Mutating a minibinder against a Tat pathway signal sequence domain protein

The target is a Tat pathway signal sequence domain protein from Hyphomicrobiales: MLAGFALVAPTGALAKGDLGLELNKLETAGAACQAYFLINEKAGKPLQSLKADLIIFGKDGGIAKRLIAELGPVRMNKTSVKIFAIDVACADIAGVLLNDVASCAPDAAPEACLDRLSLSSRLDIRFYK

The starting design is a minibinder of 63 residues: GEEIEFSEEQLAIAFMIFYNLARGKAVSFDVDEFGGLDIDEIPQLLDVAKARYEAWERRRRAA

This is the structural model for those sequences.
């Protein structure tokens, strides 16, 4: 007699949305814009490095800036704040696209790290992938 | 009335954020490094620290 059972996938191994990335605040600093991101790691899976390829859209819908942002280290089961400058005035930023994960360490494929990321924004500015 | 005061350690950490941002450096910190501060209190802490950094920088240059 064969007992046929559905596969039970391990929880957390490929869980989507277990790494929250929130655009929280933009603060003018001279001609640049200090961007505040919150990173919430929920799976107990740290990252030494997480490099995000960001495209900054201007009010006219064109690309105003493209940059690689280091969001790591990401400590397991913690919320952290990353603050860095974007060389675009805050008032000119209309949207932020996470275009790709440029690198994700240790040993994680960039596509897998992209799948972990759940993006949100507390601002009128959209933050999406 | 009574005012909520941030600890000297909280203020020192937050002060260094603005010190480093003023020098063009990216800054990272974990929320729990502030000893259980609510996420809603972080903007207030940062506002206080920014004002203190600016006052300190002005005084340092004057001395």
């Amino acid at each position: 007699m064969l007992a046929g059972f559905a596969l039970v996938a391990p929880t957390g191994a490929l869980a989507k949305g277990d790494l929250g990335l929130e655009l929280n605040k933009l603060e003018t600093a001279g001609a640049a814009c200090q961007a505040y991101f919150l990173i919430n790691e929920k799976a107990g899976k740290p990252l030494q490095s997480l490099k995000a390829d960001l495209i900054i859209f201007g009010k006219d819908g064109g690309i105003a800036k493209r940059l690689i942002a280091e969001l790591g280290p990401v400590r397991m089961n913690k919320t952290s704040v990353k603050i860095f400058a974007i060389d675009v005035a805050c008032a000119d930023i209309a949207g932020v696209l996470l275009n790709d994960v440029a690198s994700c360490a240790p040993d994680a494929a960039p596509e897998a790290c992209l799948d972990r990321l759940s993006l949100s924004s507390r601002l009128d500015i959209r933050f999406y992938k | 009335g009574e005012e909520i005061e941030f600890s000297e350690e909280q203020l020192a950490i937050a002060f260094m954020i603005f010190y480093n941002l003023a020098r063009g450096k990216a800054v990272s910190f974990d929320v729990d490094e502030f000893g259980g501060l609510d996420i809603d209190e972080i903007p207030q802490l940062l506002d206080v620290a920014k004002a203190r950094y600016e006052a300190w920088e002005r005084r340092r240059r004057a001395a």

The site lies mostly on the target's strands. A short binder strand pairs with one of them, with backbone hydrogen bonds from binder Val27, Phe29 and the adjoining loop residue Val31 to target Ile83, Val81 and Thr79, respectively. Nearby, binder Asp30 and Glu33 form salt bridges with target Arg75, and binder Asp32 forms one with target Lys78. The binder's first helix rests Leu21 on target Ile83. Its second helix sets Ile39 and Leu46 against target Leu38 and Tyr36, and brings both Asp47 and Lys50 close to target Glu27.

All structures and outcomes here are computed rather than measured, so any statement about binding is a prediction. Each step makes one mutation in the best design so far and is judged against that design.

What happens when p.Phe29Arg puts a charged side chain on the binder's strand? The predicted effect is negative. Phe29 lies against target Val81 and shares a backbone hydrogen bond with it, whereas the arginine variant cannot be placed on the target with confidence. A flexible, charged side chain is probably a poor substitute for a flat ring on this nonpolar patch. The starting design stays.

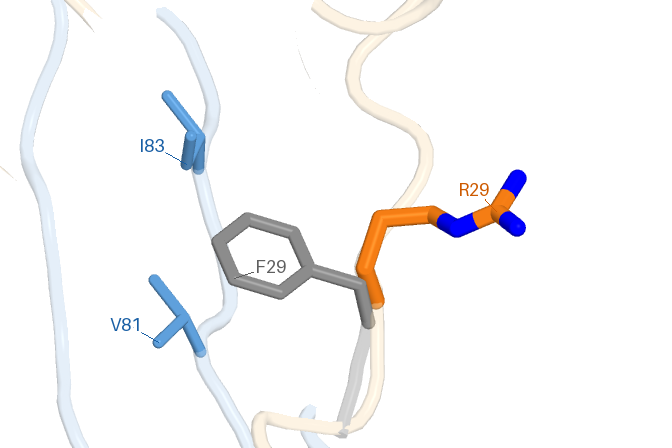
Close-up of p.Phe29Arg, laid onto the earlier design's pose, with the old side chain in gray, the new one in orange, and target Val81 and Ile83 in blue. In every panel, a dashed line is a polar contact in that particular model; the text goes by what most predictions agree on, which may be fewer bonds.

How does the design respond to p.Asp32Asn, in the loop after the binder's strand? This step has a strongly negative predicted effect. Asp32 forms a salt bridge with target Lys78, and with asparagine there is no reliable model of the complex. The two side chains are nearly the same size and shape, so the loss of the negative charge is the likely cause. Aspartate is kept.

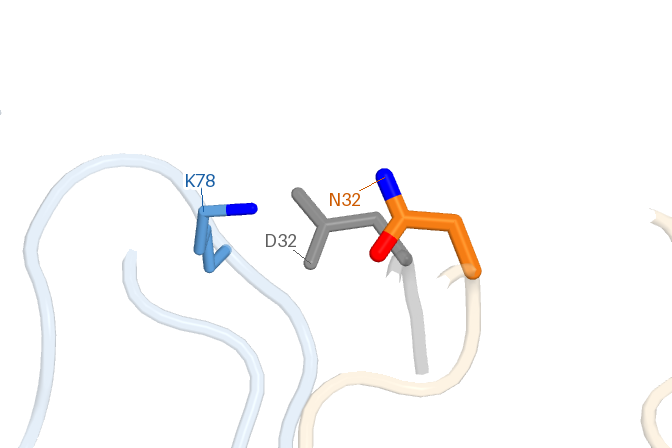
The mutation p.Asp32Asn is shown beside target Lys78.

What does p.Leu21Ser do in the binder's first helix? Its predicted effect is negative by a wide margin. Leu21 sits against target Ile83, while the serine variant has no well-defined position on the target. Serine is short and polar, so it presumably gives up a hydrophobic contact that the starting design relies on. The mutation is dropped.

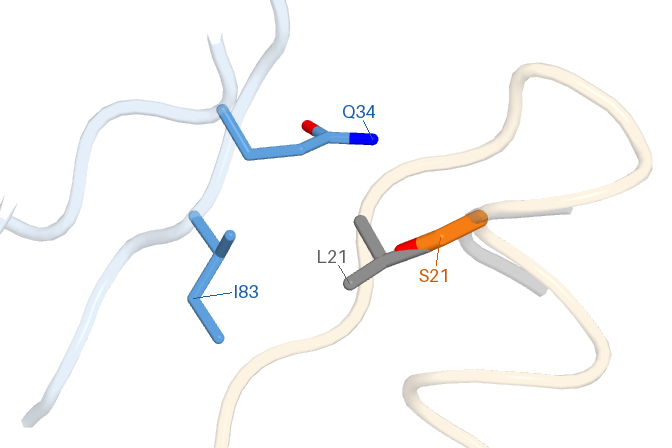
The p.Leu21Ser variant is overlaid on the earlier design's pose, with target Gln34 and Ile83.

How does methionine fare on the binder's strand, in p.Phe29Met? The predicted effect is strongly negative, and the starting design remains the best design so far. The backbone pairing and side-chain contact of Phe29 with target Val81 give way to an uncertain binding arrangement. Since methionine is also nonpolar, hydrophobicity alone seems insufficient here, and the breadth and rigidity of the ring may matter.

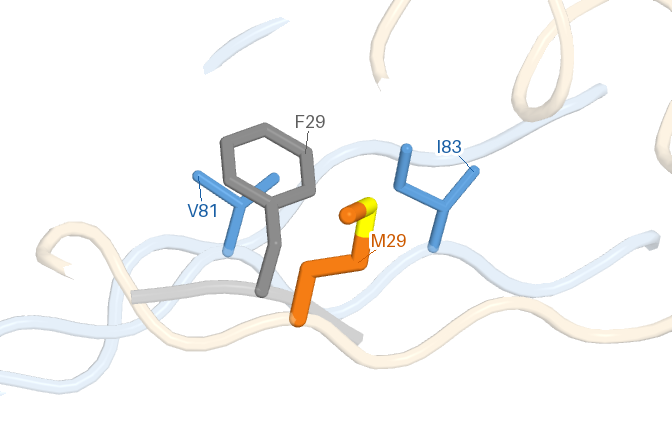
Target Val81 and Ile83 appear next to p.Phe29Met.

What follows from p.Ile13Lys, which trades a nonpolar side chain in the binder's first helix for a basic one? The predicted effect is positive. Neither isoleucine nor lysine keeps up a contact with the target, so the contacts do not explain the gain. Lysine generally suits an exposed helix and makes this acidic binder less negative, but either reason is conjecture. Lys13 is carried forward.

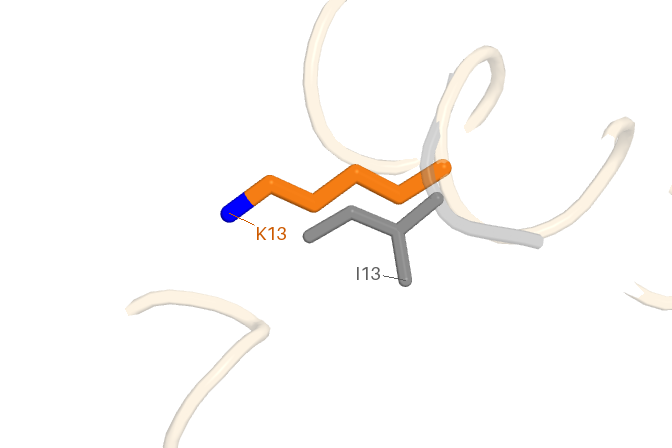
The mutation p.Ile13Lys is shown with no target residue near enough to draw.

What comes of enlarging a side chain on the binder's strand with p.Ser28Tyr? The step has a negative predicted effect. Ser28 touches target Lys82 and makes a hydrogen bond to it. Tyrosine still touches Lys82, spreads over target Gly72, Pro73 and Ser80, and hydrogen bonds to the Pro73 backbone instead. The wider footprint may not repay the loss of the bond to Lys82 or the cost of fitting in a bulky ring. Serine stays.

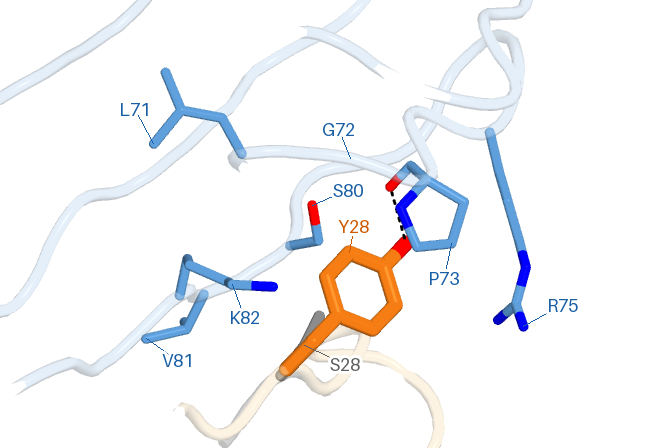
The mutation p.Ser28Tyr is drawn among target residues including Gly72, Pro73, Ser80 and Lys82.

What does p.Leu21Asn mean for the binder's first helix and its fit to the target? The predicted effect is large and negative, so leucine is retained. In the best design so far, Leu21 lies against both Gln34 and Ile83 of the target, but the asparagine variant yields no trustworthy pose. Asparagine is close to leucine in size, which suggests that this design needs nonpolar character at the position as well as volume.

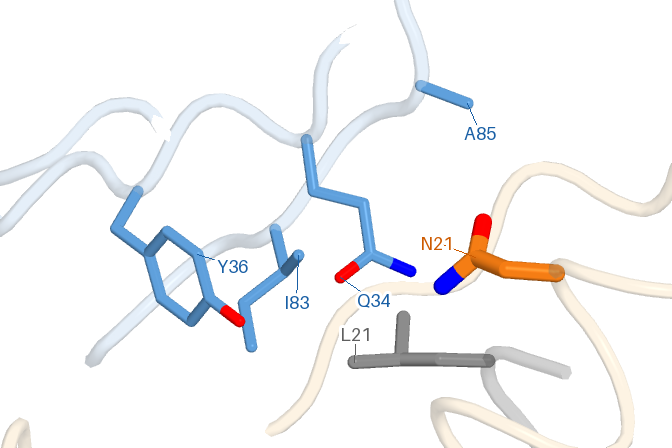
Target Gln34, Tyr36, Ile83 and Ala85 surround p.Leu21Asn.

And what of leucine's isomer at the same position, p.Leu21Ile? Here the predicted effect is negative, though less severe. Isoleucine meets target Gln34 and Ile83 as leucine does, and binder Asp30 gains a hydrogen bond to target Ser80, so the contacts leave the decline unexplained. Isoleucine branches closer to the backbone, which may suit the helix or the local fit less well. The mutation is not kept.

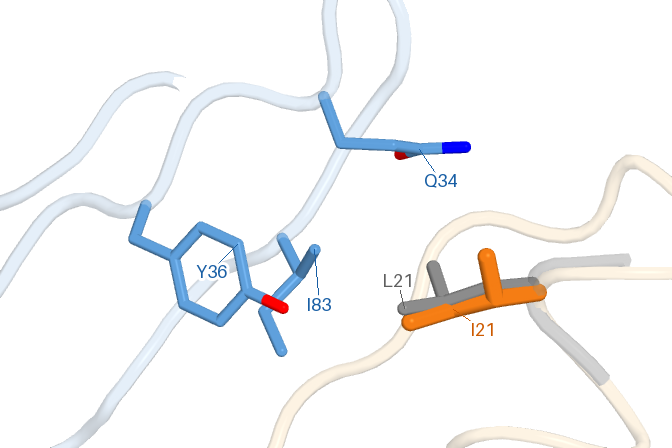
The mutation p.Leu21Ile is shown with target Gln34, Tyr36 and Ile83.

How does the opposite swap, p.Ile17Leu, turn out one turn earlier in that helix? Its predicted effect is negative. Binder Ile17 only grazes target Ile83, and leucine has no lasting contact with the target. Elsewhere, binder Val27 comes to rest on target Ile83, while binder Asp47 moves close to target Glu27. The lost touch or the repulsion between the two acids could contribute, though neither is established as the cause. Ile17 remains.

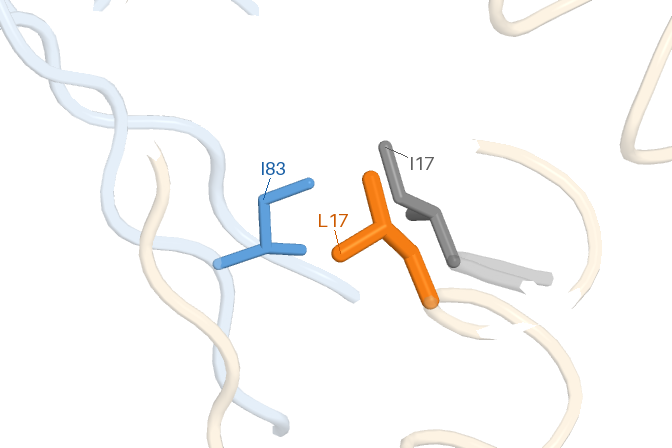
Target Ile83 is drawn near p.Ile17Leu.

What happens when p.Leu21Phe brings an aromatic ring into the binder's first helix? A strongly negative effect is predicted, and the best design so far is unchanged. Leucine fits against target Gln34 and Ile83, but the phenylalanine variant cannot be positioned reliably. The ring may be too large for the space. Taken with serine, asparagine and isoleucine, it suggests that the designs up to this point depend on both the shape and the nonpolar surface of leucine.

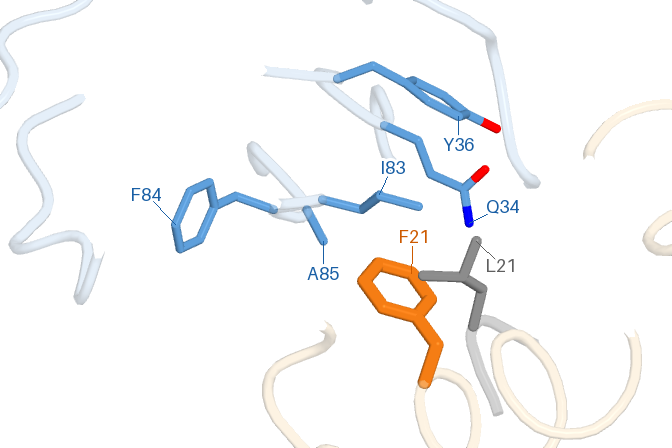
The mutation p.Leu21Phe appears with target Gln34, Tyr36, Ile83, Phe84 and Ala85.

What is the result of p.Phe18Arg, which exchanges a ring for a positive charge in the binder's first helix? The predicted effect is positive. Phe18 only brushes target Glu27 and Tyr36, whereas arginine forms a salt bridge with Glu27. Other contacts shift as well: binder Asp40 gains a salt bridge with target Arg122, binder Lys50 stops packing against target Glu27, and binder Asp47 draws near that same glutamate. A long basic side chain plausibly suits this acidic spot better than a ring, and it may also soften the repulsion from Asp47. Arg18 joins Lys13 in the best design so far.

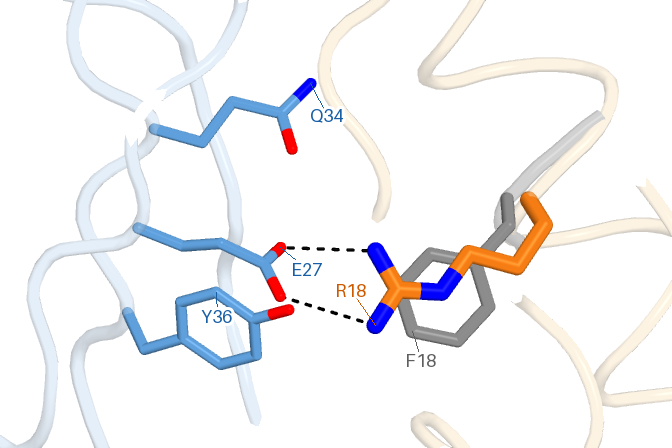
Target Glu27, Gln34 and Tyr36 are shown around p.Phe18Arg.

How does p.Pro43His, in the binder's second helix, affect the design? The predicted effect is strongly positive. Proline makes no consistent contact with the target, while histidine hydrogen bonds to target Asn24 and lies against Lys25 and Tyr36. The gain comes even though binder Lys50 loses its salt bridge with target Glu27. Histidine offers both a flat ring and polar nitrogens, a likely match for this mixed polar and aromatic surface. Removing a proline may also help the helix, but this step cannot separate the two effects. His43 is carried forward with Lys13 and Arg18.

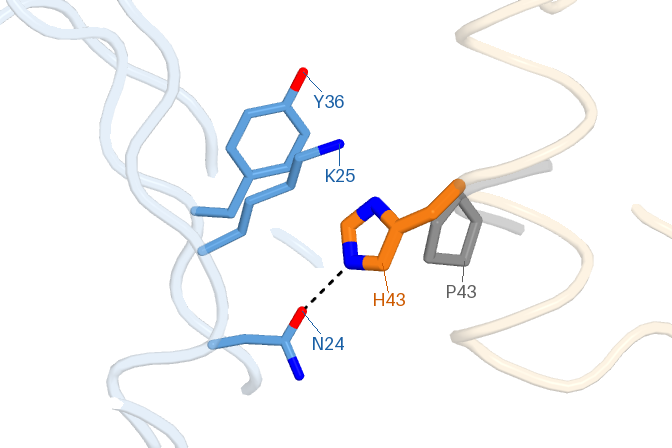
The mutation p.Pro43His is drawn with target Asn24, Lys25 and Tyr36.

What does a much larger side chain do on the binder's strand, in p.Val27Trp? The predicted effect is about neutral. Valine and tryptophan make the same backbone hydrogen bond with target Ile83, and neighboring binder Ser28 picks up a hydrogen bond to the backbone of target Val81. Position 27 appears to work mainly through its main chain, which would explain why it accepts so large a change. With no gain, valine stays.

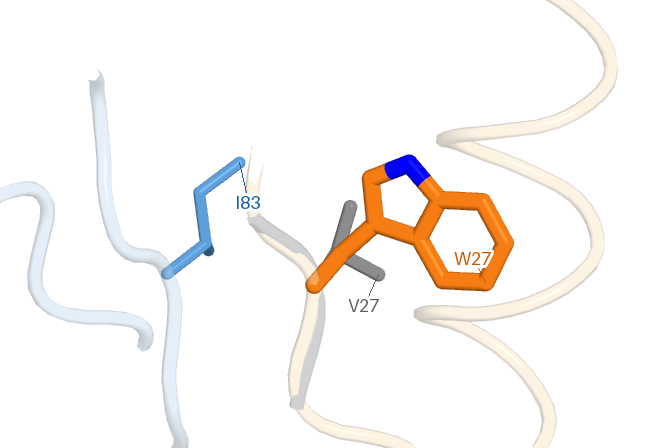
Target Ile83 is shown beside p.Val27Trp.

How does p.Phe29Tyr fare, adding a hydroxyl to the ring on the binder's strand? The prediction is essentially unchanged. Tyrosine preserves both the backbone hydrogen bond and the packing with target Val81, and it also reaches target Ile83. Binder Leu21 adds a contact with target Gln34, and binder Ser28 bonds to the Val81 backbone. Set beside arginine and methionine, this points to a preference for an aromatic ring, although those two were tried in an earlier design. Phe29 is retained.

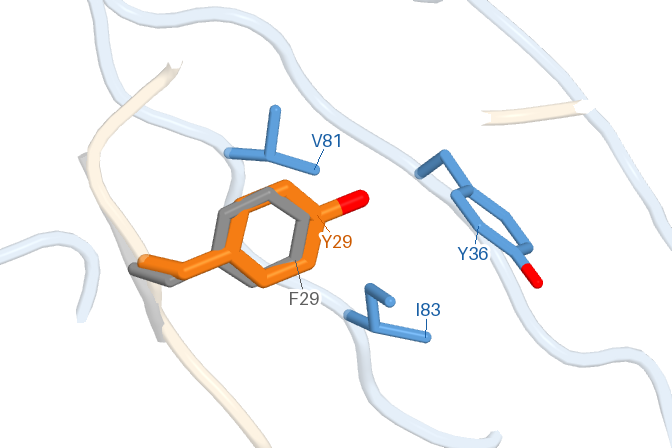
The mutation p.Phe29Tyr appears with target Tyr36, Val81 and Ile83.

What happens when p.Leu46Ser places a small polar residue in the binder's second helix? There is little predicted effect either way. Leu46, which rests on target Tyr36 in the starting design, only skims it in the best design so far, and serine makes no regular target contact. There is apparently little left to lose at this position. The mutation is not adopted.

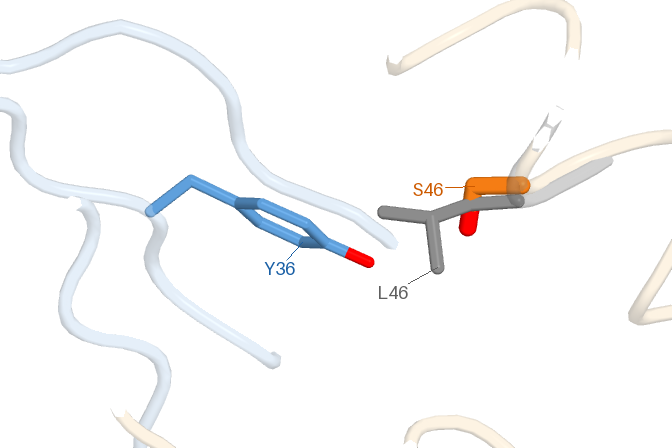
Target Tyr36 is drawn next to p.Leu46Ser.

What does p.Leu21Ser do in the first helix now that the binder carries Lys13, Arg18 and His43? This time the predicted effect is roughly neutral. Leucine presses on target Ile83, whereas serine makes only glancing contact with target Gln34 and Ile83, and binder Asp47 loses a salt bridge with target Lys25. The same mutation is strongly negative in the starting design, so its cost depends on the rest of the binder. The contacts acquired since then probably hold the pose without leucine's help, though no single mutation can be credited with that tolerance. Leu21 stays.

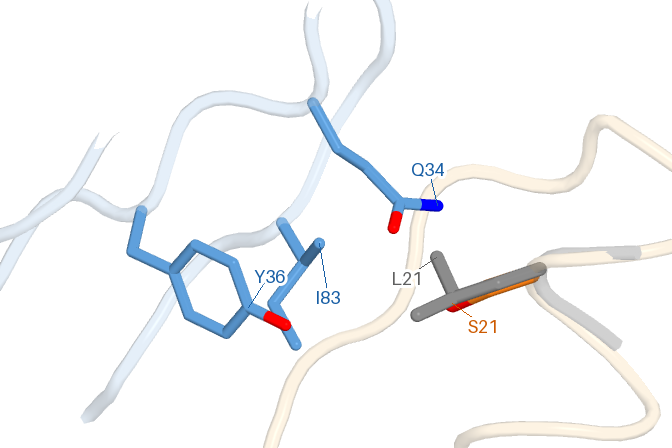
The mutation p.Leu21Ser is shown among target Gln34, Tyr36 and Ile83.

The best design overall combines p.Ile13Lys, p.Phe18Arg and p.Pro43His. Their joint predicted effect relative to the start is strongly positive, and the interface is modeled with confidence. Its sequence is: GEEIEFSEEQLAKAFMIRYNLARGKAVSFDVDEFGGLDIDEIHQLLDVAKARYEAWERRRRAA

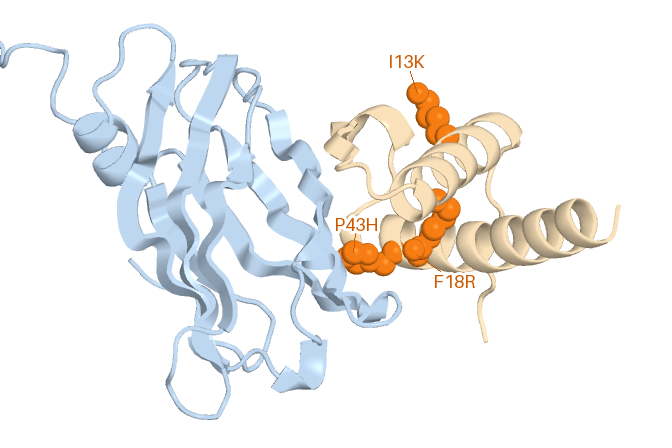
The whole final complex is shown with the target in pale blue, the binder in pale orange, and the side chains that differ from the start as orange spheres.

For this target, the predictions favor a binder whose backbone at positions 27, 29 and 31 pairs with target Ile83, Val81 and Thr79. Along that strand, they prefer phenylalanine or tyrosine at 29 and serine over tyrosine at 28, while 27 accepts valine or tryptophan. Acidic binder residues face the basic parts of the site: Asp30 meets target Arg75, Asp32 meets Lys78, Asp40 meets Arg122 and Asp47 meets Lys25. Of these, only Asp32 is tested directly, and its charge appears important.

On the binder's helices, the predictions favor arginine at 18 to pair with target Glu27 and, most strongly, histidine at 43 to engage target Asn24, Lys25 and Tyr36. Lysine at 13 is favored for reasons the contacts do not reveal. Leucine is the safest choice at 21, against target Ile83, although the improved design tolerates serine there or at 46. The changes to avoid, as judged in the designs where they are tried, are arginine or methionine at 29, asparagine at 32, tyrosine at 28, leucine at 17, and asparagine, isoleucine or phenylalanine at 21. Extra contact alone does not improve the prediction, and the gains at the interface come where a side chain matches the chemistry of the target surface it faces.